# Fitting an antibody to an acidic surface of IlvH

Charged and polar groups are comfortable in water, so a binder that covers them must replace the interactions they lose. That was the problem posed by this site on IlvH from Pasteurellaceae, where glutamates and aspartates lay among hydrophobic side chains across strands, loops and part of a helix.

Target sequence, possibly a single domain of the protein: MDSSWRKSMTNELTIVAHHRPEILERILRVVRHRGFTVIKLKMNLENGKIWLDFVVEGERDICLLVHQLVKLEDIIDITTDEECECDE

Starting antibody Fv: VH: EVQLVQSGAEVKKPGSSVKVSCKASGYTFGGPIIHWVRQAPGQGLEWIGEIGLLKGETNYNQKFKDRATLTVDKSTSTAYMELSSLRSEDTAVYYCARRRLIGGGNIILDIWGQGTLVTVSS VL: DIQMTQSPSSVSASVGDRVTITCKASQGIENNLAWYQQKPGKSPKLLIYAANNLGSGVPSRFSDSGSGTDFTLTISSLQPEDFATYFCQQYYSDHWTFGGGTKVEIK

Here is the predicted structure of the unmutated complex.
């Protein structure tokens, strides 16, 4: 197996954000710009907050996407199916 | 390894304040919301509030809104809970815990600190 | 605030017994309920959430049922390590509340 080969992987990503008209579009733009493809998306609006359940596919570390998404002002919380180390 | 490590036990007089720390390490910078929960001796759990480590957003239990202050030091990934105007009824073990989102709108507290005993006595 | 009423406050049981614990919410919370186990001197541990989603390492003898306002935690065959206090907790609203707890003791 070539050491440069990267396997395409799926990751689950759950996001809670303040509900703004543009927030879903902004999130999707970040996902695309970082090289991830959305495979499944479920969205619910509860108590003025948007809950997004994503399944994304990509060759990059999901934690790189998380680091970019948290820069969006309206993001309240993000969880992935992997543990991302922040302190190193 | 993901951990929450709390400051040590405290003995306080009525009318004073206490500040408990909760240091987070080994998990995503992007999202930990820390909940604070207390447990009086021989009693159940009581939710105090939550704070996000990244943005400092807070949400308080109405009962504690006037006496509790949750803060965060982002540079050290440390959350703090300050409780003022202490009374003997505030004697309890104070826990911090990490919030995790699970798909389908579910939320859990999956990692808990070891607890901090605060004793309020005259 | 949504009040969570837990019963009984304690139960005495023997190893192998079936134990049931109830939790009632003061208003509908759908299935947004979690159960925690706490052993003496230890922090709470997540047991179950949202209708039989078991926490990490939780054995299958634990189950829950219910929706809306009435919820039940069941331990199908009590083991020595299950003697503990159990708490329900709703996460339906922004203001979390816990039940008063049920202590499961050796008979």
């Amino acid at each position: 197996m070539d050491s440069s080969w990267r396997k395409s992987m799926t990751n689950e990503l759950t996001i809670v954000a303040h509900h703004r008209p543009e927030i879903l579009e902004r999130i999707l733009r970040v996902v695309r710009h970082r090289g991830f493809t959305v495979i499944k998306l479920k969205m619910n609006l509860e108590n003025g907050k948007i809950w997004l359940d994503f399944v994304v596919e990509g060759e990059r570390d999901i934690c790189l996407l998380v680091h970019q998404l948290v820069k969006l002002e309206d993001i309240i919380d993000i969880t992935t199916d992997e543990e991302c180390e922040c302190d190193e | 390894e993901v951990q929450l490590v709390q400051s040590g036990a405290e003995v306080k007089k009525p009318g004073s304040s206490v500040k408990v720390s909760c240091k987070a390490s080994g998990y995503t910078f992007g999202g930990p919301i820390i909940h604070w929960v207390r447990q009086a001796p021989g009693q159940g759990l009581e939710w105090i509030g939550e704070i996000g480590l990244l943005k400092g957003e807070t949400n308080y239990n109405q009962k504690f809104k006037d006496r509790a202050t949750l803060t965060v030091d982002k540079s050290t990934s440390t959350a703090y809970m300050e409780l003022s105007s202490l009374r003997s009824e505030d004697t309890a073990v104070y826990y911090c815990a990490r919030r995790r989102l699970i798909g389908g709108g579910n939320i859990i507290l999956d990692i808990w600190g070891q607890g901090t005993l605060v004793t309020v006595s005259s | 605030d949504i009040q969570m009423t837990q019963s009984p406050s304690s139960v005495s049981a023997s190893v192998g017994d079936r134990v049931t614990i109830t939790c009632k919410a003061s208003q509908g919370i759908e299935n947004n309920l979690a159960w925690y186990q706490q052993k003496p001197g230890k922090s709470p541990k997540l047991l179950i959430y949202a209708a039989n989603n078991l926490g990490s390492g939780v054995p299958s003898r634990f189950s829950d049922s219910g929706s809306g306002t009435d919820f039940t935690l069941t331990i199908s065959s009590l083991q020595p390590e299950d003697f503990a206090t159990y708490f329900c907790q709703q996460y339906y609203s922004d203001h979390w509340t816990f039940g008063g707890g049920t202590k499961v003791e050796i008979k």

All structures and outcomes here were computed, and none was measured. Antibody residues carry H: for the heavy chain or L: for the light chain, and target residues have no prefix. Numbering is sequential along each chain and follows no antibody scheme.

In the starting model, CDR-H3 lay across the target's strands, with H:L101 against T14, V16, W51 and D77 through T79. CDR-H1 reached C84 and C86, CDR-H2 met the stretch from V70 to I75, and L:D94 formed a salt bridge with K49. Each mutant was compared with the template, meaning the best design up to that point.

## 1. H:R99->H and H:G104->T

The mutant carrying H:R99->H and H:G104->T was predicted to lose affinity. In the template's CDR-H3, H:R99 formed a salt bridge with D77, and the backbone of H:G104 hydrogen-bonded to D53. The mutant could not be placed reliably, so its contacts were unknown. The shorter, mostly neutral histidine may have paired poorly with D77, or threonine may have distorted a backbone shape that glycine allowed. Neither edit was kept.

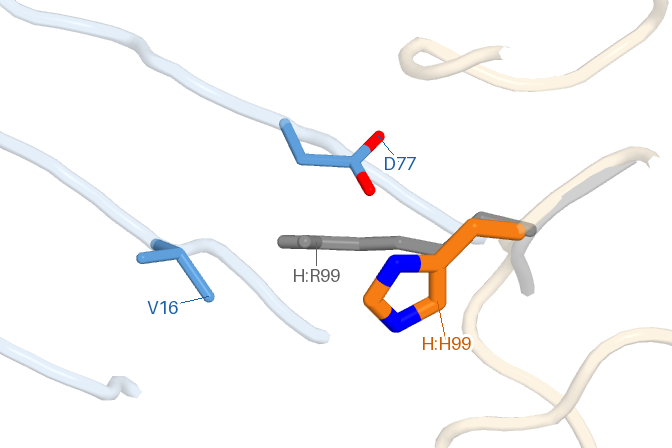
H:R99->H laid onto the earlier design's pose near V16 and D77, with the old side chain gray, the new one orange and target residues blue. Here and below, any dashes link polar atoms that lie close in one sampled model; a bond that most other predictions lack is treated as absent in the text.

## 2. H:T28->I and H:F29->V

Modelled against the target, H:T28->I with H:F29->V gave about the same affinity. In CDR-H1, H:T28 had touched C84 and C86 and shared a backbone hydrogen bond with C84. H:I28 rested on E83 and C84, while the bond passed to H:V29, which also met V66, H67 and C86. Although H:F29 had lacked a steady partner, the rearrangement seemed an even trade, and the template stayed.

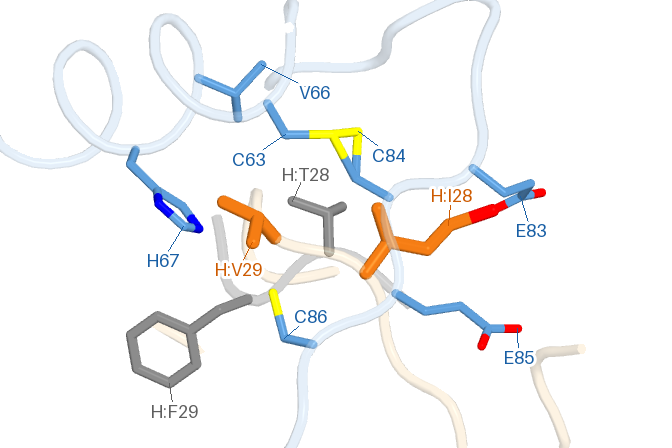
H:T28->I and H:F29->V with target residues including V66, H67, E83, C84 and C86.

## 3. H:G31->H and H:I33->E

Checked in silico, H:G31->H with H:I33->E looked like a large downgrade. Both CDR-H1 positions had faced D77, the glycine grazing it and the isoleucine packing against it. No dependable complex emerged for the mutant. Glutamate beside aspartate would invite repulsion, and histidine might not fit where glycine had, but the effects could not be separated. The pair was dropped.

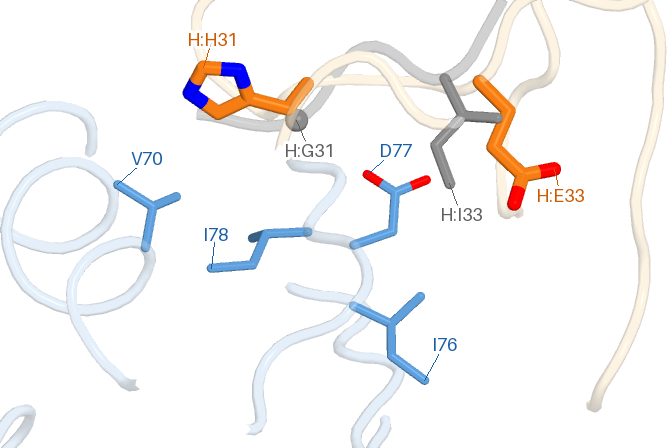
H:G31->H and H:I33->E with target residues V70, I76, D77 and I78.

## 4. H:E57->N and H:I102->N

With H:E57->N and H:I102->N, the predicted interaction was undermined. H:E57 in CDR-H2 had hydrogen-bonded to H18 of the target, while H:I102 in CDR-H3 only brushed T14. The mutant's placement was uncertain. A shorter, uncharged side chain may have served H18 less well, though the loss of isoleucine could also have mattered. The template was unchanged.

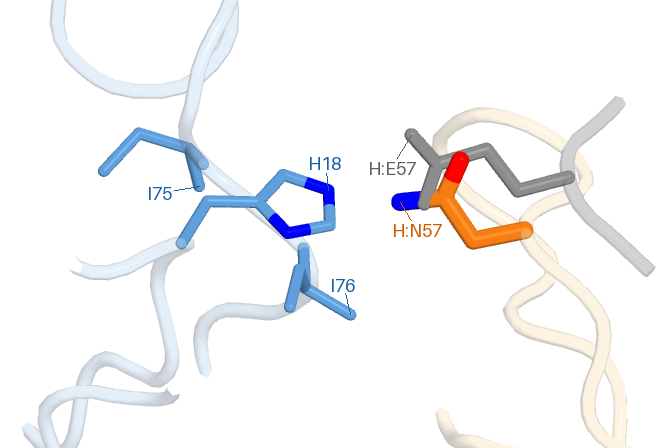
H:E57->N with target residues H18, I75 and I76.

## 5. H:Y27->H and H:K55->Y

Taken together, H:Y27->H and H:K55->Y appeared to disfavor modelled binding strongly. H:K55 in CDR-H2 had donated hydrogen bonds to the backbone of L72, E73 and I75, whereas H:Y27 in CDR-H1 merely skimmed C84 and C86. A lysine ammonium group can engage a cluster of carbonyl oxygens in a way that tyrosine cannot. That made the lysine the likelier loss, although the mutant gave no trustworthy structure to inspect. Both edits were discarded.

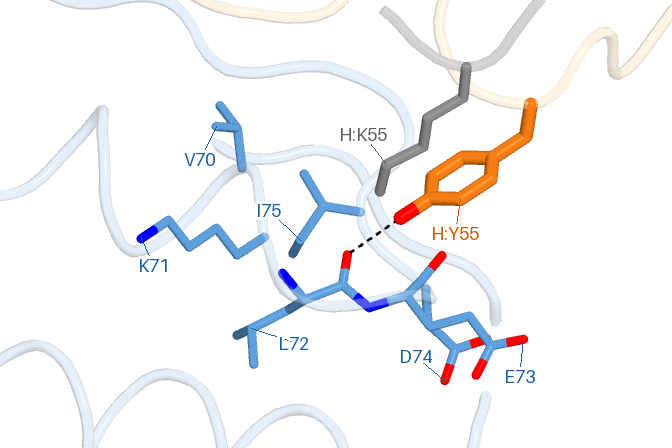
H:K55->Y with the target stretch from V70 to I75.

## 6. L:N32->R

The L:N32->R mutant was predicted to gain affinity. The asparagine in CDR-L1 had made no consistent contact, but arginine formed a salt bridge with E46 on a target strand. Its length and positive charge presumably let it pair with a carboxylate beyond the asparagine's reach. As the only edit, it could take the credit, and this mutant became the template.

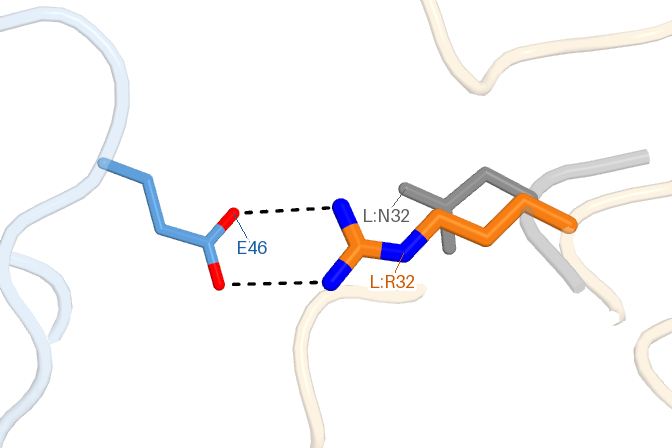
L:N32->R with target residue E46.

## 7. H:F29->Y and H:G105->L

Assessed against the target, H:F29->Y with H:G105->L showed essentially no change in computed affinity. In the new template, H:F29 lay against H67, V70 and C86, of which tyrosine retained only H67. In CDR-H3, H:G105 had scarcely reached W51, while leucine covered N44, E46 and W51. Packing gained in one loop may have offset packing lost in the other. Neither edit was carried forward.

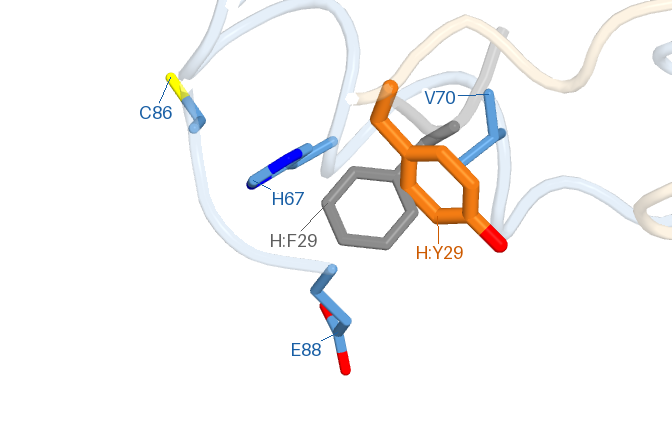
H:F29->Y with target residues H67, V70, C86 and E88.

## 8. L:R32->G

In silico, L:R32->G looked like a downgrade. The salt bridge to E46 disappeared, and glycine made no lasting contact in its place. Arginine had now outranked both asparagine and glycine in isolated comparisons, which supported the inference that the charge pair mattered. L:R32 stayed.

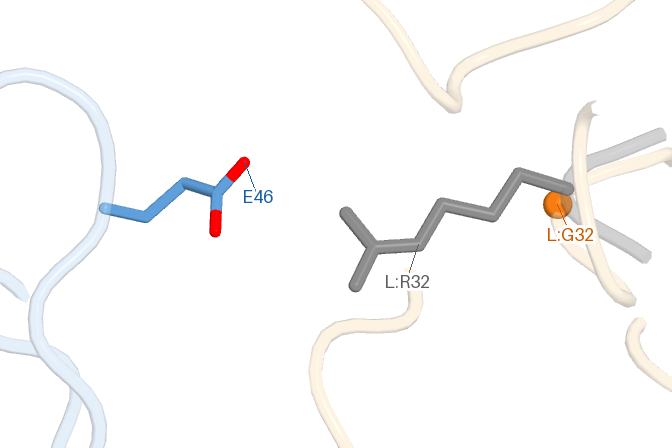
L:R32->G with target residue E46.

## 9. H:K55->V and H:E57->T

The edits H:K55->V and H:E57->T severely weakened the modelled interaction. They replaced the CDR-H2 side chains that had bonded to the backbone of L72, E73 and I75 and to H18, and no convincing bound arrangement remained. Valine's side chain cannot donate hydrogen bonds, and threonine may have been too short for H18. Both mutants lacking H:K55 had fared very poorly, though each carried another edit. The template was retained.

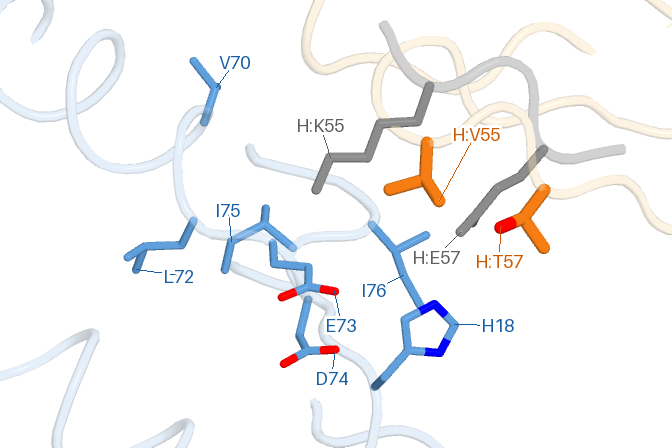
H:K55->V and H:E57->T with target residues including H18, L72, E73 and I75.

## 10. H:G105->E and H:N106->D

As a pair, H:G105->E and H:N106->D were predicted to disfavor binding heavily. The original CDR-H3 residues had only glancing contact with W51, so lost packing explained little, and the mutant's position could not be established. Adding carboxylates near target strands that already carried E46 and D53 plausibly caused repulsion. The edits were set aside.

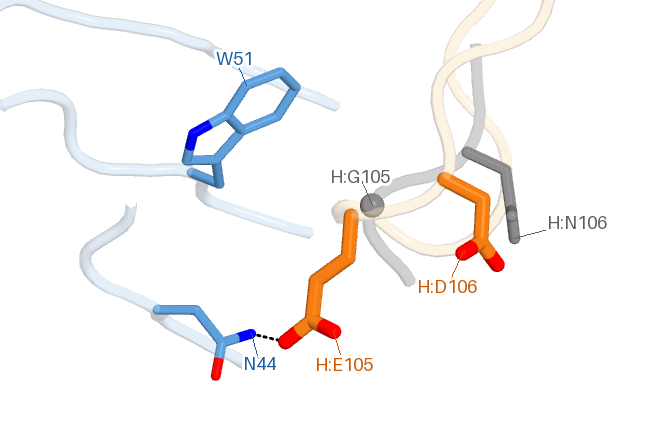
H:G105->E and H:N106->D with target residues N44 and W51.

## 11. H:G52->N and H:G105->K

The mutant with H:G52->N and H:G105->K was predicted to bind more tightly. In CDR-H2, H:N52 hydrogen-bonded to the backbone of I76, where glycine had had no regular partner. H:K105 replaced a faint touch on W51 with packing against N44 and W51 and a salt bridge to E46. Lysine seemed suited to this patch, offering a hydrocarbon stem to the tryptophan and a charged tip to the acid. Elsewhere, H:G31 gained a backbone-to-backbone hydrogen bond with I78. Both edits entered the template, their separate contributions unknown.

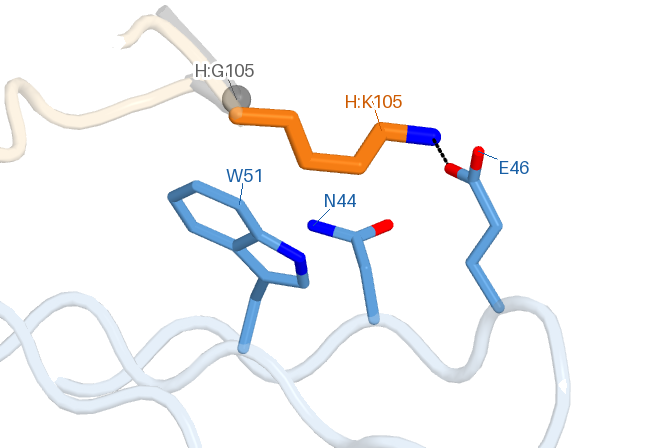
H:G105->K with target residues N44, E46 and W51.

## 12. H:R98->E

Modelled against the target, H:R98->E brought a large loss in affinity. H:R98, at the base of CDR-H3, had formed a salt bridge with E83, and the mutant yielded no reliable pose. The reversal probably turned attraction into repulsion, especially as H:D110 already held a negative charge near E83. The arginine was kept.

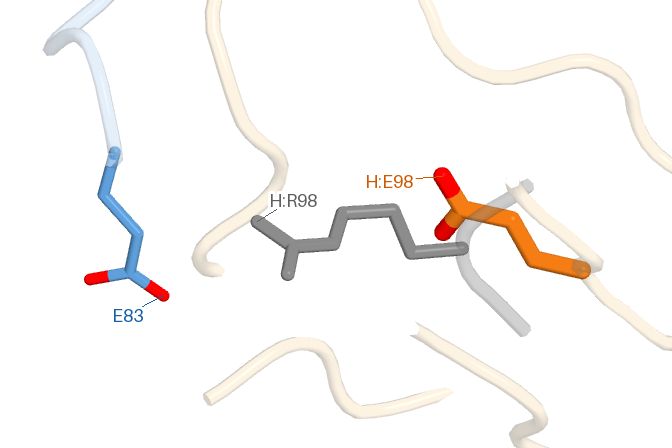
H:R98->E with target residue E83.

## 13. H:P32->L and H:K105->P

By computation, H:P32->L with H:K105->P looked like a step down. In CDR-H1, H:P32 had lightly touched D77 and I78, and leucine only grazed D77. H:P105 sat against E46 and W51 but lacked the lysine's salt bridge and its contact with N44. Those losses offered the more evident explanation, although either edit could have altered a loop's shape. Neither was adopted.

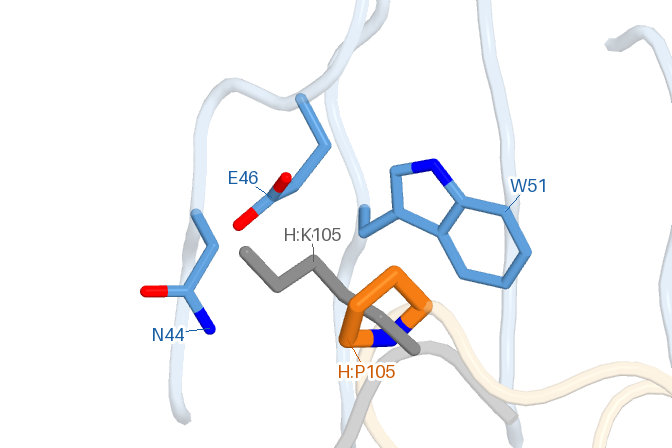
H:K105->P with target residues N44, E46 and W51.

## 14. H:F29->V and H:K105->P

With H:F29->V and H:K105->P, the predicted interaction was weakened. Valine kept the phenylalanine's contacts with H67, V70 and C86, adding V66 and a backbone hydrogen bond with C84. H:Y27 also settled against C86 and L:Y92 gained a backbone hydrogen bond to N47, while H:T28 left E85. Proline, however, again gave up the salt bridge to E46. As the edit shared with the previous mutant, it was the likelier cause, and the added contacts evidently did not compensate. The template stood.

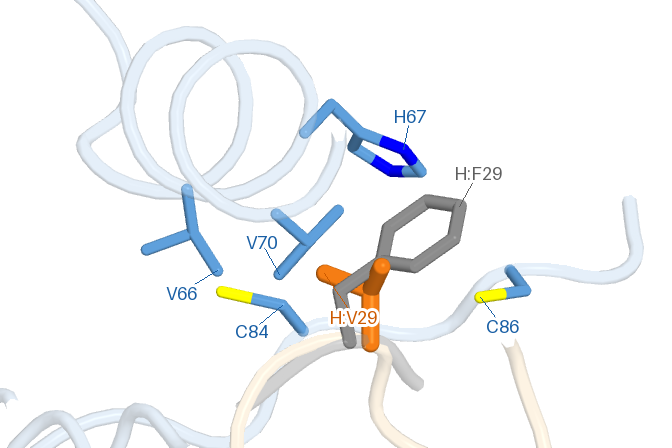
H:F29->V with target residues V66, H67, V70, C84 and C86.

## 15. H:R99->Q and H:G103->P

Taken together, H:R99->Q and H:G103->P appeared to favor binding in the model. H:Q99 held D77 through a hydrogen bond in place of the arginine's salt bridge. H:P103 pressed against D53, where glycine had only brushed T14 and D53, and may also have stiffened CDR-H3. H:R100 regained a salt bridge with E83 seen in the starting model, while H:T28 lost contact with E85. Neither edit was tested alone, but the pair showed that a positive charge at heavy-chain position 99 was dispensable here, so lost charge was probably not the whole explanation for mutant 1. Both edits were kept.

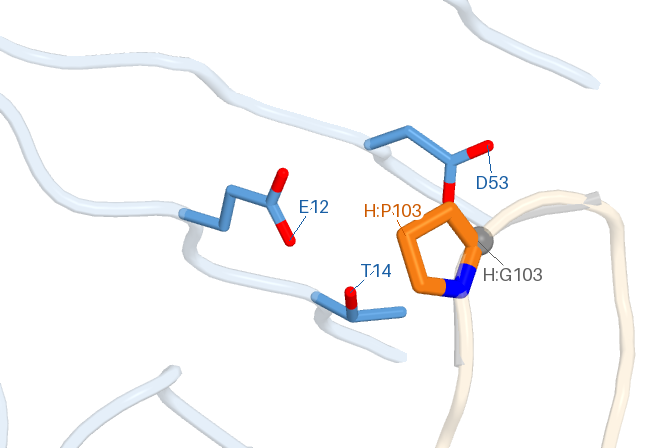
H:G103->P with target residues E12, T14 and D53.

## The best design and what the target favored

Mutant 15 was the best design overall, combining L:N32->R, H:G52->N, H:G105->K, H:R99->Q and H:G103->P. It ranked far above the start, and its interface was predicted with confidence.

Final sequence: VH: EVQLVQSGAEVKKPGSSVKVSCKASGYTFGGPIIHWVRQAPGQGLEWIGEINLLKGETNYNQKFKDRATLTVDKSTSTAYMELSSLRSEDTAVYYCARQRLIPGKNIILDIWGQGTLVTVSS VL: DIQMTQSPSSVSASVGDRVTITCKASQGIENRLAWYQQKPGKSPKLLIYAANNLGSGVPSRFSDSGSGTDFTLTISSLQPEDFATYFCQQYYSDHWTFGGGTKVEIK

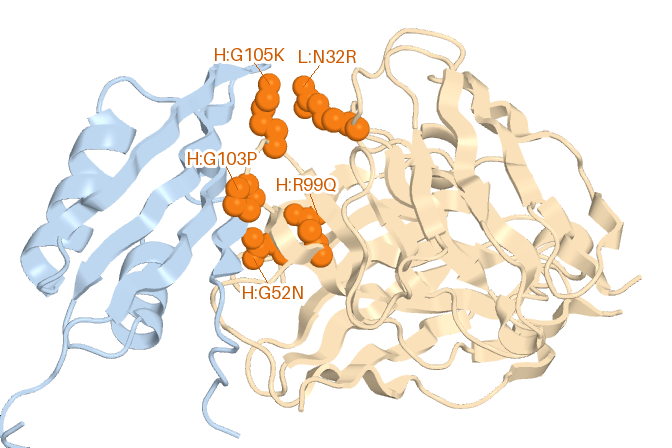
The whole final complex, with the target pale blue, the binder pale orange and side chains that differ from the start as orange spheres.

The predictions favored long, positive side chains facing the target's glutamates: H:R98 and H:R100 at E83, and L:R32 and H:K105 at E46. The evidence was firmest for H:R98 and L:R32, whose positions were edited alone. At D77, the neutral donor H:Q99 sufficed, at least alongside H:P103.

They also favored hydrogen-bond partners for the target's backbone, with H:K55 at the loop from L72 to I75, H:N52 at I76, and the main chain of H:G30 and H:G31 at I78. Hydrophobic packing came from H:L101 across the strands, H:I107 on W51 and H:L54 on V70, although none of these was varied. H:F29 appeared more tolerant of change.

The predictions argued against reversing the charge of H:R98 and, on evidence from paired edits, against placing acids at heavy-chain positions 33, 105 and 106 or giving up H:K55, H:E57 or H:K105. The preferred binder covered the hydrophobic patches and met the surrounding carboxylates and backbone carbonyls with positive charges or hydrogen-bond donors long enough to reach them.